# Substitutions in a minibinder against an SH3b domain-containing protein

Target, an SH3b domain-containing protein from Acetobacteraceae: MFFRKLSFAAFAGMSLACVSSHALAAGPKPVKPLQGYKCLAIDAPDSVMMDFNNPIPLRSAPNDHAPVIAPASAILAVNDPEQLDNGYVKSMNFAFKPGWVPTKWLKEYSEVHPGNTCAPYIMNDGKLGFKFGH

Starting minibinder: GEKRAKEARFKTLNTGLQITLDLIAAEAHKHGIENPYIPMPPESEDPDDVDPEELRETLKELKALGEQYPELKKRVDKAIEIIEEILELVE

A model of the two together, with the target as the first chain:
Amino acid sequence: MFFRKLSFAAFAGMSLACVSSHALAAGPKPVKPLQGYKCLAIDAPDSVMMDFNNPIPLRSAPNDHAPVIAPASAILAVNDPEQLDNGYVKSMNFAFKPGWVPTKWLKEYSEVHPGNTCAPYIMNDGKLGFKFGH
Amino acid sequence: GEKRAKEARFKTLNTGLQITLDLIAAEAHKHGIENPYIPMPPESEDPDDVDPEELRETLKELKALGEQYPELKKRVDKAIEIIEEILELVE
Repeated sequence: MFFRKLSFAAFAGMSLACVSSHALAAGPKPVKPLQGYKCLAIDAPDSVMMDFNNPIPLRSAPNDHAPVIAPASAILAVNDPEQLDNGYVKSMNFAFKPGWVPTKWLKEYSEVHPGNTCAPYIMNDGKLGFKFGH
Repeated sequence: GEKRAKEARFKTLNTGLQITLDLIAAEAHKHGIENPYIPMPPESEDPDDVDPEELRETLKELKALGEQYPELKKRVDKAIEIIEEILELVE
């Protein structure tokens, strides 16, 4: 999930700038489902997640020697069904740049968060996000 | 040299901040907290582009979030710690 800081007001346009930064900040809003995709979630111990020098990676190719493009997000959009290669699943970053994430700590979103739903979406800022529900 | 080390350290801290903010969002959803405001990390990977006043505003927002939702406080405190390290690095 990506929240983007938007400076706007919930109150009418008479006092916008100051109110929007503190009282009601909302991230991007979902616009359109990313068809053919589903959510996975990282289910890893804190010792793995908080090792910032060695984050769970989004790599340029499905192997341990490929360059790291970015840290993998805690929630991932993947094809449904998954594209798997060499212990990696094809995924993407928030800008839709494709990459590969090792599957070791990945689970279905509902397995990690029972009773909750997740669907990948294109957000109103044009980037990848998610719509959550119960 | 020194500029390269600063850039590498900033990249590590900003990565950690992004990961920590993602974990705050996941924890909020796990506890049924709907639409919490969660700030964004700096978008630039150049520490010279960082605006310290934006980061101080982010600290204020995170402190408010942790006060409002005690179940998020552990992760929020970590995000605060990382931002304070970024501030020390860029000022």

All structures and binding outcomes are model predictions, and experiments might show otherwise.

## Trial 1: E34Q/Y37F

Both residues lie in a binder loop, where Y37 rests against target A25 and E34 has no stable partner. E34Q/Y37F is likely a wash relative to the template (the best design so far) and is not kept. The binder moves somewhat, Q34 grazes target H134, and F37 loses its contact, which suggests that contact contributes little.

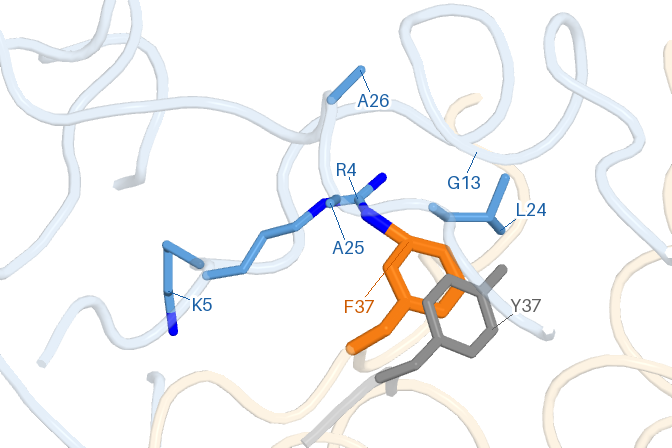
Y37F near target L24, A25 and A26, with the old side chain gray, the new one orange and target residues blue. The close-ups each come from a single predicted structure, whose polar contacts are dashed; the text follows the consensus of the predictions, so the two can differ.

## Trial 2: G16R/I38E

G16, in helix 1, only brushes target F52, and loop residue I38 makes no lasting contact. The predicted effect of G16R/I38E on binding is essentially nil, so the template stands. R16 lies against target F52 and E38 forms a salt bridge with target R4. The binder docks differently, however, so these contacts may simply replace others.

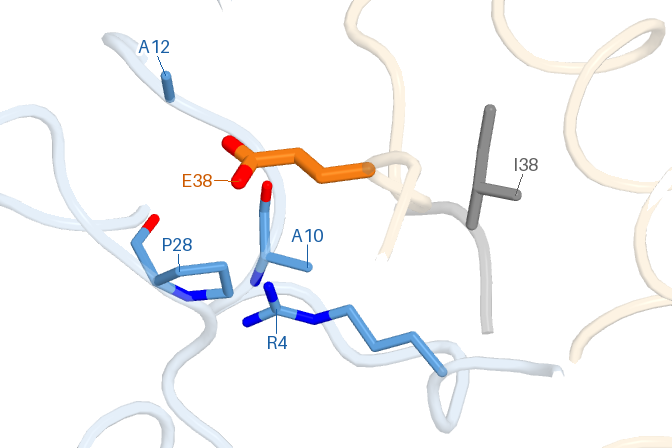
I38E near target R4 and P28, with the old binder superimposed on the new pose.

## Trial 3: I19V/E57P

I19, in helix 1, contacts target P71, while E57, in helix 2, has no steady partner. The I19V/E57P mutant should bind about as well as the template and is set aside. The binder readjusts, V19 meets target M49, and P57 remains unengaged. A smaller hydrophobic residue apparently suffices at position 19.

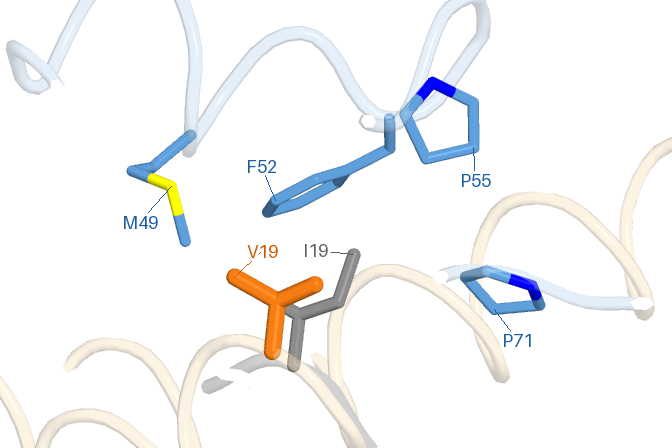
I19V among target M49, F52, P55 and P71.

## Trial 4: T15N/Q18E

In helix 1, T15 lies against target P55 and P71, and Q18 has no stable contact. In the prediction, T15N/Q18E outperforms the template and replaces it. With the binder repositioned, both N15 and E18 touch target P71. Enclosing this proline with neighboring helical turns may help, though the two contributions cannot be separated.

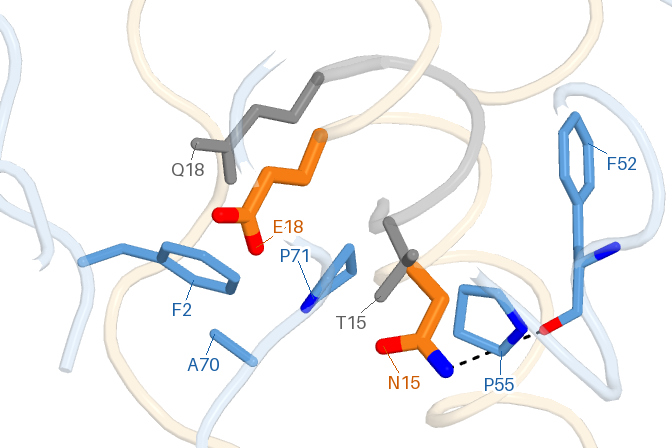
T15N and Q18E near target F52, P55 and P71.

## Trial 5: T20W/N35Q

T20, in helix 1, lightly touches target M50 and F52, and loop residue N35 hydrogen-bonds to the backbone of target G27. T20W/N35Q is predicted to be a far weaker binder than the template and is discarded. No reliable complex emerges, so its contacts are unknown. Tryptophan may crowd the interface, or glutamine may disturb the loop's hydrogen bond.

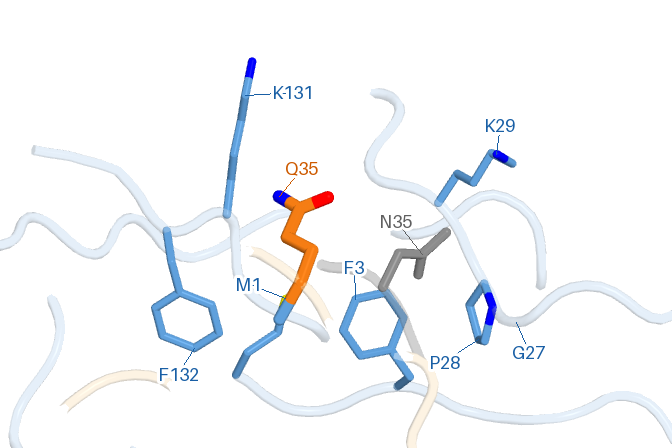
N35Q near target G27, P28 and K29.

## Trial 6: N14V/E54Y

Neither N14, in helix 1, nor E54, in helix 2, contacts the target consistently. N14V/E54Y is likely a large setback and is dropped. The binder cannot be placed with confidence, and the old contacts offer no explanation.

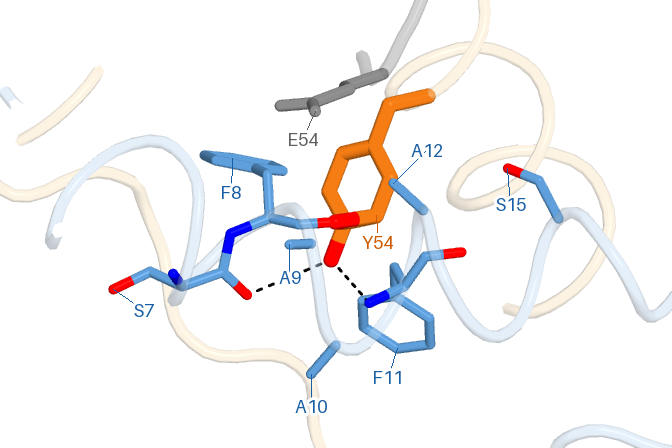
E54Y near target F8, A10 and F11.

## Trial 7: H29L/Y37L

H29, in helix 1, hydrogen-bonds to target Y109 and nestles against that ring and target F132. Loop residue Y37 touches target K5 and A25. The expected effect of H29L/Y37L is to reduce binding, and the template is retained. In a shifted complex, L29 keeps only target F132 and L37 only target A25. Leucine's side chain cannot hydrogen-bond, so the lost link to target Y109 is a plausible cause.

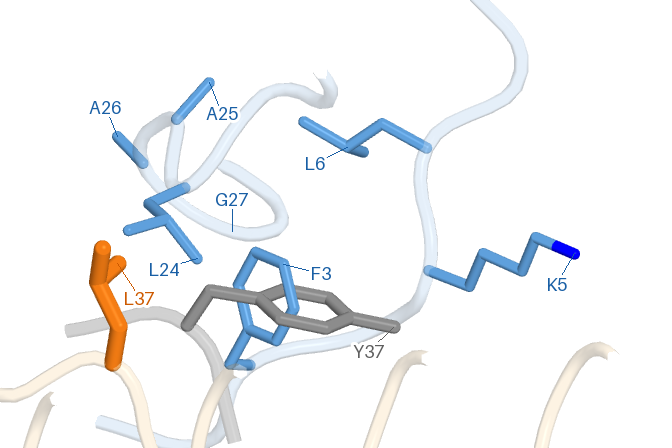
Y37L near target K5, L24 and A25.

## Trial 8: D22G/H29R

D22, in helix 1, sits against target S73 and A74 and hydrogen-bonds to the latter's backbone. H29 engages target Y109 and F132. The D22G/H29R mutant should bind less tightly than the template and is not adopted. The binder shifts, G22 scarcely reaches target A74, and R29 retains only target F132. Either lost hydrogen bond could matter, and glycine may also loosen the helix.

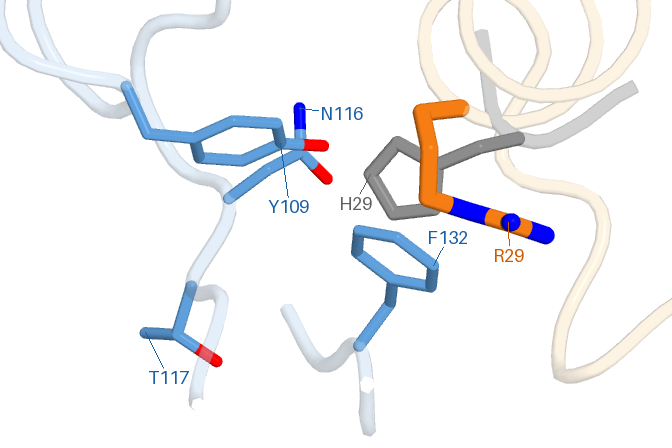
H29R near target Y109, N116 and F132.

## Trial 9: A26D/E61Y

A26, in helix 1, grazes target A74, and E61, in helix 2, grazes target K5. As modelled, A26D/E61Y surpasses the template and is carried forward. D26 now presses against target A74, while Y61 covers target L24 and hydrogen-bonds to the backbone of target A25. As the binder moves, K30 reaches target H113 and the loop gains hydrogen bonds to the target backbone, though H29 loses its packing against target Y109. Tyrosine plausibly suits the site by offering both a nonpolar ring and a hydroxyl.

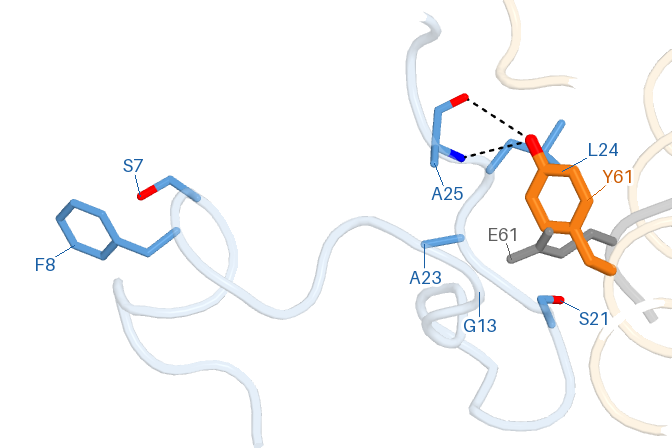
E61Y near target A23, L24 and A25.

## Trial 10: L23M/Y61N

L23, in helix 1, loosely contacts target M49, M50 and A74, while Y61 engages target L24 and the A25 backbone. L23M/Y61N is computed to be a much weaker binder, so the template stays. M23 fits more closely against the two target methionines, but N61 hardly reaches target L24. The binder also moves, and N35 loses its hydrogen bonds to target G27 and P28. Together with trial 9, this suggests that the ring at position 61 matters.

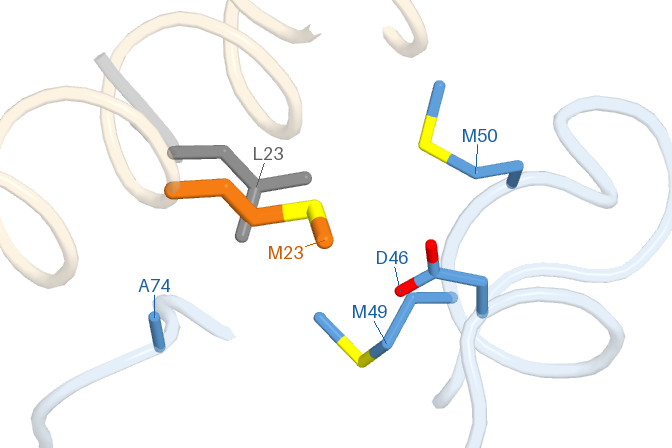
L23M near target M49, M50 and A74.

## Trial 11: D22S/P42S

D22 contacts target S73 and A74, with a hydrogen bond to the A74 backbone, and loop residue P42 has no stable partner. D22S/P42S is likely an improvement and becomes the template. S22 preserves the aspartate's contacts, and S42 remains free. In the adjusted complex, N15 hydrogen-bonds to the backbone of target F52 and D26 to target H113, while N35 and Y61 lose their bonds to target G27 and A25, respectively. The smaller serine may let helix 1 seat better.

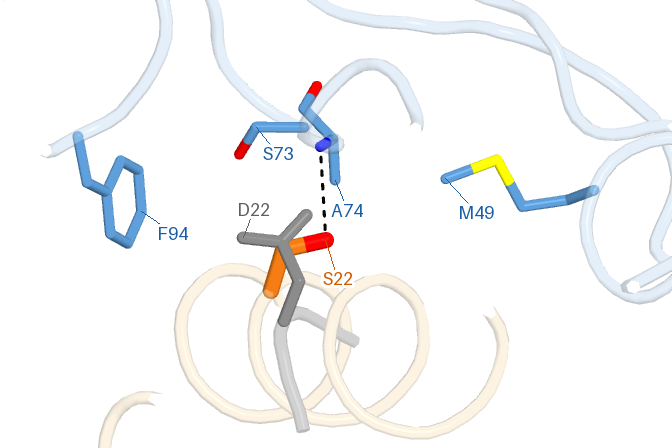
D22S near target S73 and A74.

## Trial 12: N35E/Y37N

In the loop, N35 hydrogen-bonds to the backbones of target G27 and P28, and Y37 rests on target A25. The predicted effect of N35E/Y37N is to improve binding, and both substitutions are kept. E35 only skims target F132, while N37 meets target P28 and M123. With the binder repositioned, P39 touches target P28, the M40 backbone hydrogen-bonds to target K127, and E43 to target N93. The gain probably comes from engaging more of the loop.

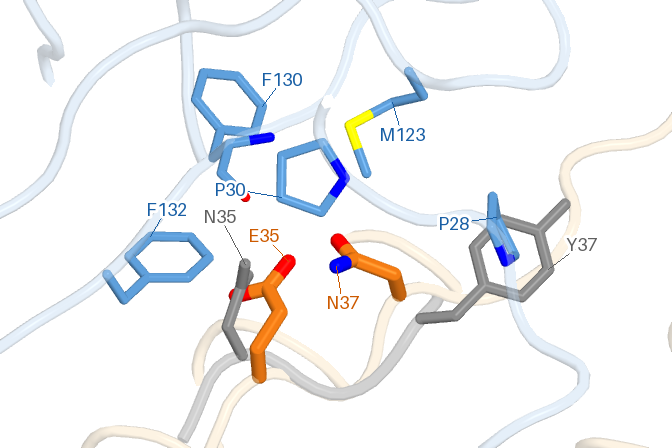
N35E and Y37N near target P28, M123 and F132, with the old binder superimposed on the new pose.

## Trial 13: M40I/S42K

Loop residue M40 lies against target F94 and hydrogen-bonds through its backbone to target K127, which S42 brushes. The M40I/S42K mutant should bind much as the template does and is not retained. I40 and K42 reproduce those contacts, as is reasonable when the hydrogen bond needs no particular side chain.

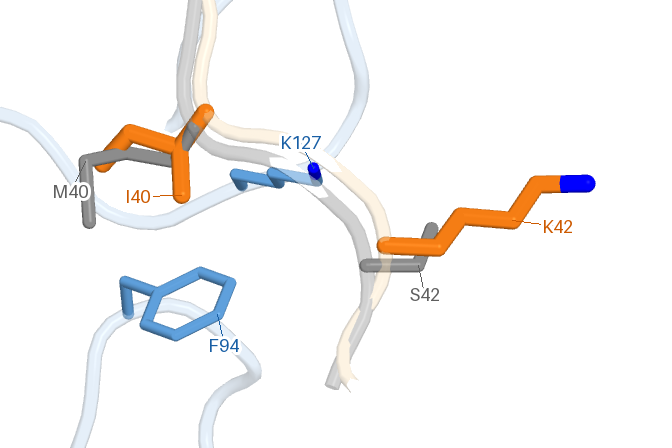
M40I and S42K beside target F94 and K127.

## Trial 14: G16Q/E35D

G16 and E35 make only glancing contact with target F52 and F132, respectively. In the model, G16Q/E35D falls far below the template and is discarded. Q16 leans on target F52, D35 forms a salt bridge with target K29, and P41 reaches target F94. However, T12 loses target F52 and N53, and N15 loses its hydrogen bond to the F52 backbone. These losses along helix 1 may outweigh the gains. Bulk at position 16 is an uncertain explanation, since arginine was tolerated in another pose.

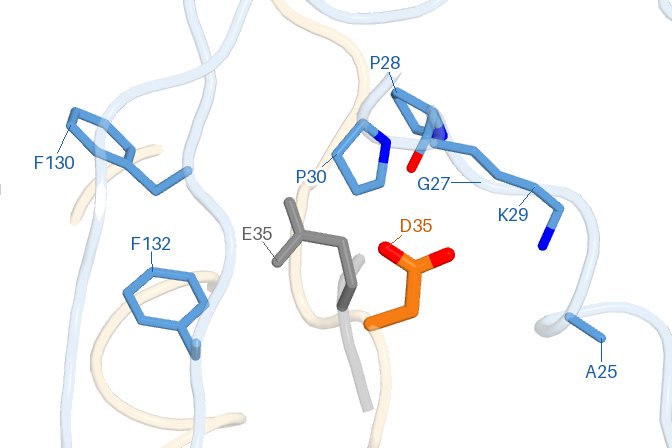
E35D near target P28, K29 and F132.

## Trial 15: S22N/E35N

S22 fits against target S73 and A74 and hydrogen-bonds to the A74 backbone, while E35 skims target F132. S22N/E35N is expected to be a far weaker binder, leaving the template unchanged. N22 hydrogen-bonds to target S73 but abandons A74, and N35 still skims target F132. L23 also loses target A74, and N15 its bond to target F52. Helix 1 may be unseated, although shortening E35 accompanies a large predicted loss in trial 14 too.

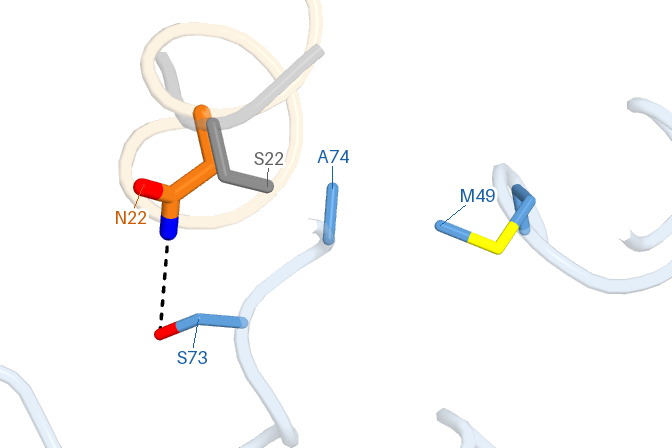
S22N near target S73 and A74.

## Trial 16: N14E/A25E/M40K/E67K

N14 (helix 1) and E67 (helix 2) lack steady contacts, A25 (helix 1) grazes target I75, and M40 engages target F94 and K127. N14E/A25E/M40K/E67K is likely an improvement and becomes the template. The first three positions keep their contact patterns, and K67 brushes target S20. Elsewhere, D26 gains target I75, P36 gains target F132, and H29 hydrogen-bonds to the backbone of target G133, while N37 loses target P28 and E43 loses target A95. The benefit seems indirect and cannot be assigned to one substitution.

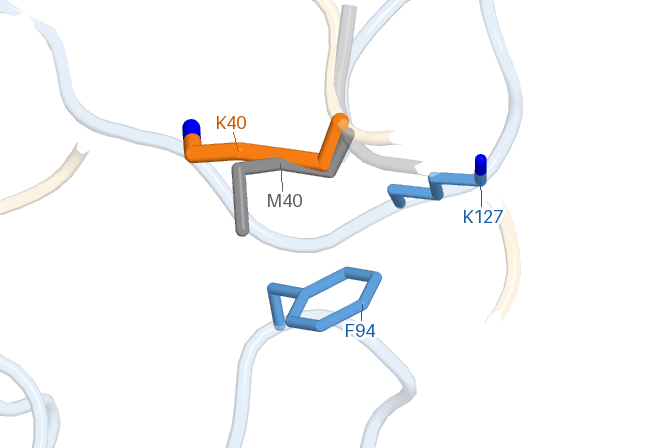
M40K beside target F94 and K127.

## Trial 17: I19N/D26T/S42A/E43L

I19 sits among target M49, F52 and P71, and D26 touches target I75 and hydrogen-bonds to target H113. In the loop, S42 brushes target K127, and E43 contacts target F94, hydrogen-bonds to N93 and forms a salt bridge with K97. The computed effect of I19N/D26T/S42A/E43L is to reduce binding, so it is dropped.

N19 trades hydrophobic packing for a hydrogen bond to the backbone of target M49. T26 keeps its packing but loses its hydrogen bond, A42 changes little, and L43 merely grazes target F94. Lost polar bonds and an amide in a nonpolar site probably outweigh a new salt bridge between E54 and target K127.

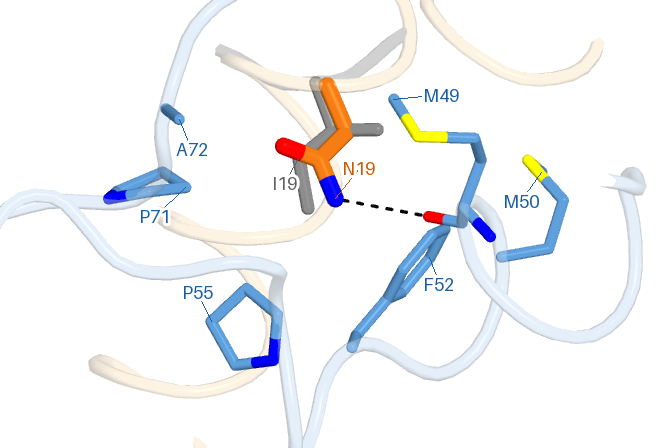
I19N among target M49, F52 and P71.

## Trial 18: T12V/K60R

T12, in helix 1, touches target F52 and hydrogen-bonds to target N53, while K60, in helix 2, grazes target A23. The T12V/K60R mutant should match the template and is not adopted. V12, shaped like threonine, contacts both target residues without the hydrogen bond, and R60 behaves like lysine. H29 also loses its bond to target G133, so neither hydrogen bond appears essential.

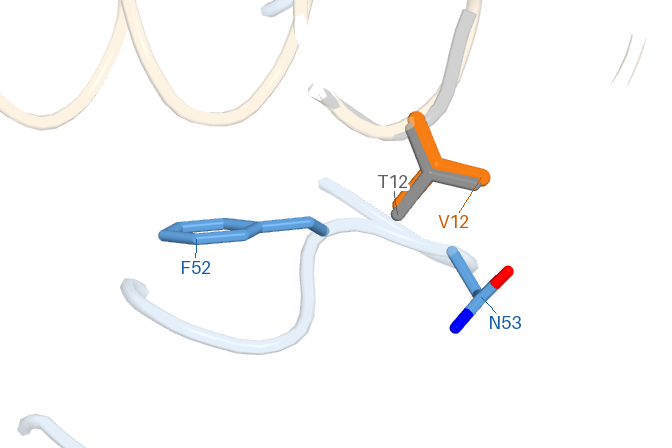
T12V beside target F52 and N53.

## Trial 19: E18K/I38F/P41L/K60W

E18 lies against target P71 and F94. Loop residues I38 and P41 lightly touch the target, at P28 and at F94 and K127 respectively, and K60 grazes target A23. As predicted, E18K/I38F/P41L/K60W performs far worse than the template and is discarded. K18 keeps only target P71, F38 adds nothing, and L41 loses contact. W60 gains packing with target F11 and A23, but H29 loses target Y109 and L23 loses target A74. These losses along helix 1 may explain the decline, though no single substitution is isolated.

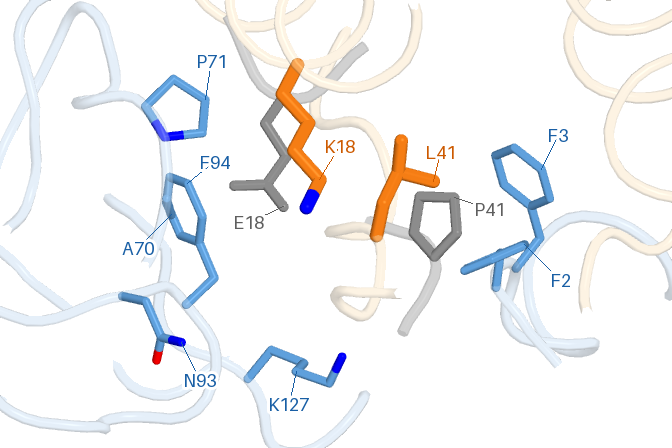
E18K and P41L near target P71, F94 and K127.

## Final design and what the predictions favor

The best design comes from trial 16. It carries N14E/T15N/Q18E/D22S/A25E/A26D/N35E/Y37N/M40K/P42S/E61Y/E67K, has a confidently modelled interface, and is predicted to bind far better than the start.

Final sequence: GEKRAKEARFKTLENGLEITLSLIEDEAHKHGIEEPNIPKPSESEDPDDVDPEELRETLKYLKALGKQYPELKKRVDKAIEIIEEILELVE

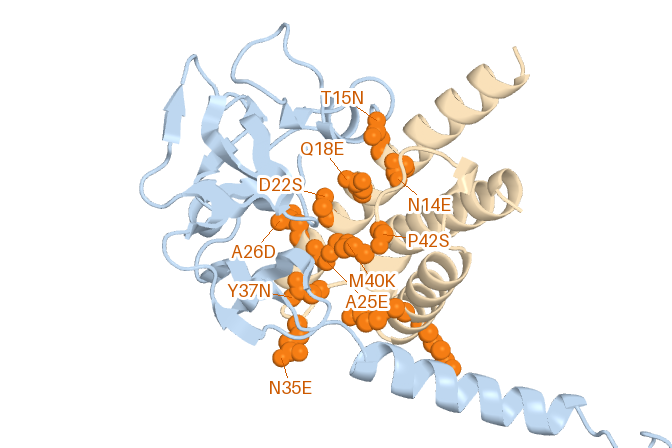
The final complex, with the target pale blue, the binder pale orange and side chains that differ from the start as orange spheres.

Helix 1 carries much of the interface. The predictions favor threonine or valine at binder position 12 and asparagine at 15 beside target F52, glutamate at 18 against target P71 and F94, and a hydrophobic residue at 19 near target M49. They favor serine at 22 for the backbone of target A74, aspartate at 26 for target H113, and histidine at 29 for target Y109.

In the loop, the favored residues are E35, which pairs with target K29 in the final model, N37 against target M123 and the F130 backbone, and E43 for target N93 and K97. Positions 40 and 42 accept varied side chains. Helix 2 covers target L24, with tyrosine preferred at 61. In helix 3, R75 pairs with target D46, and K78 and I82 flank target F52, though these positions are untested.

Because substitutions are always combined, individual preferences remain inferences. The predictions argue against glycine or asparagine at 22, asparagine at 19 or 61, tryptophan at 20, and replacing H29 or the acids at 18, 26, 35 and 43. Above all, they disfavor new local contacts that cost helix 1 its hold on target F52, A74 or Y109.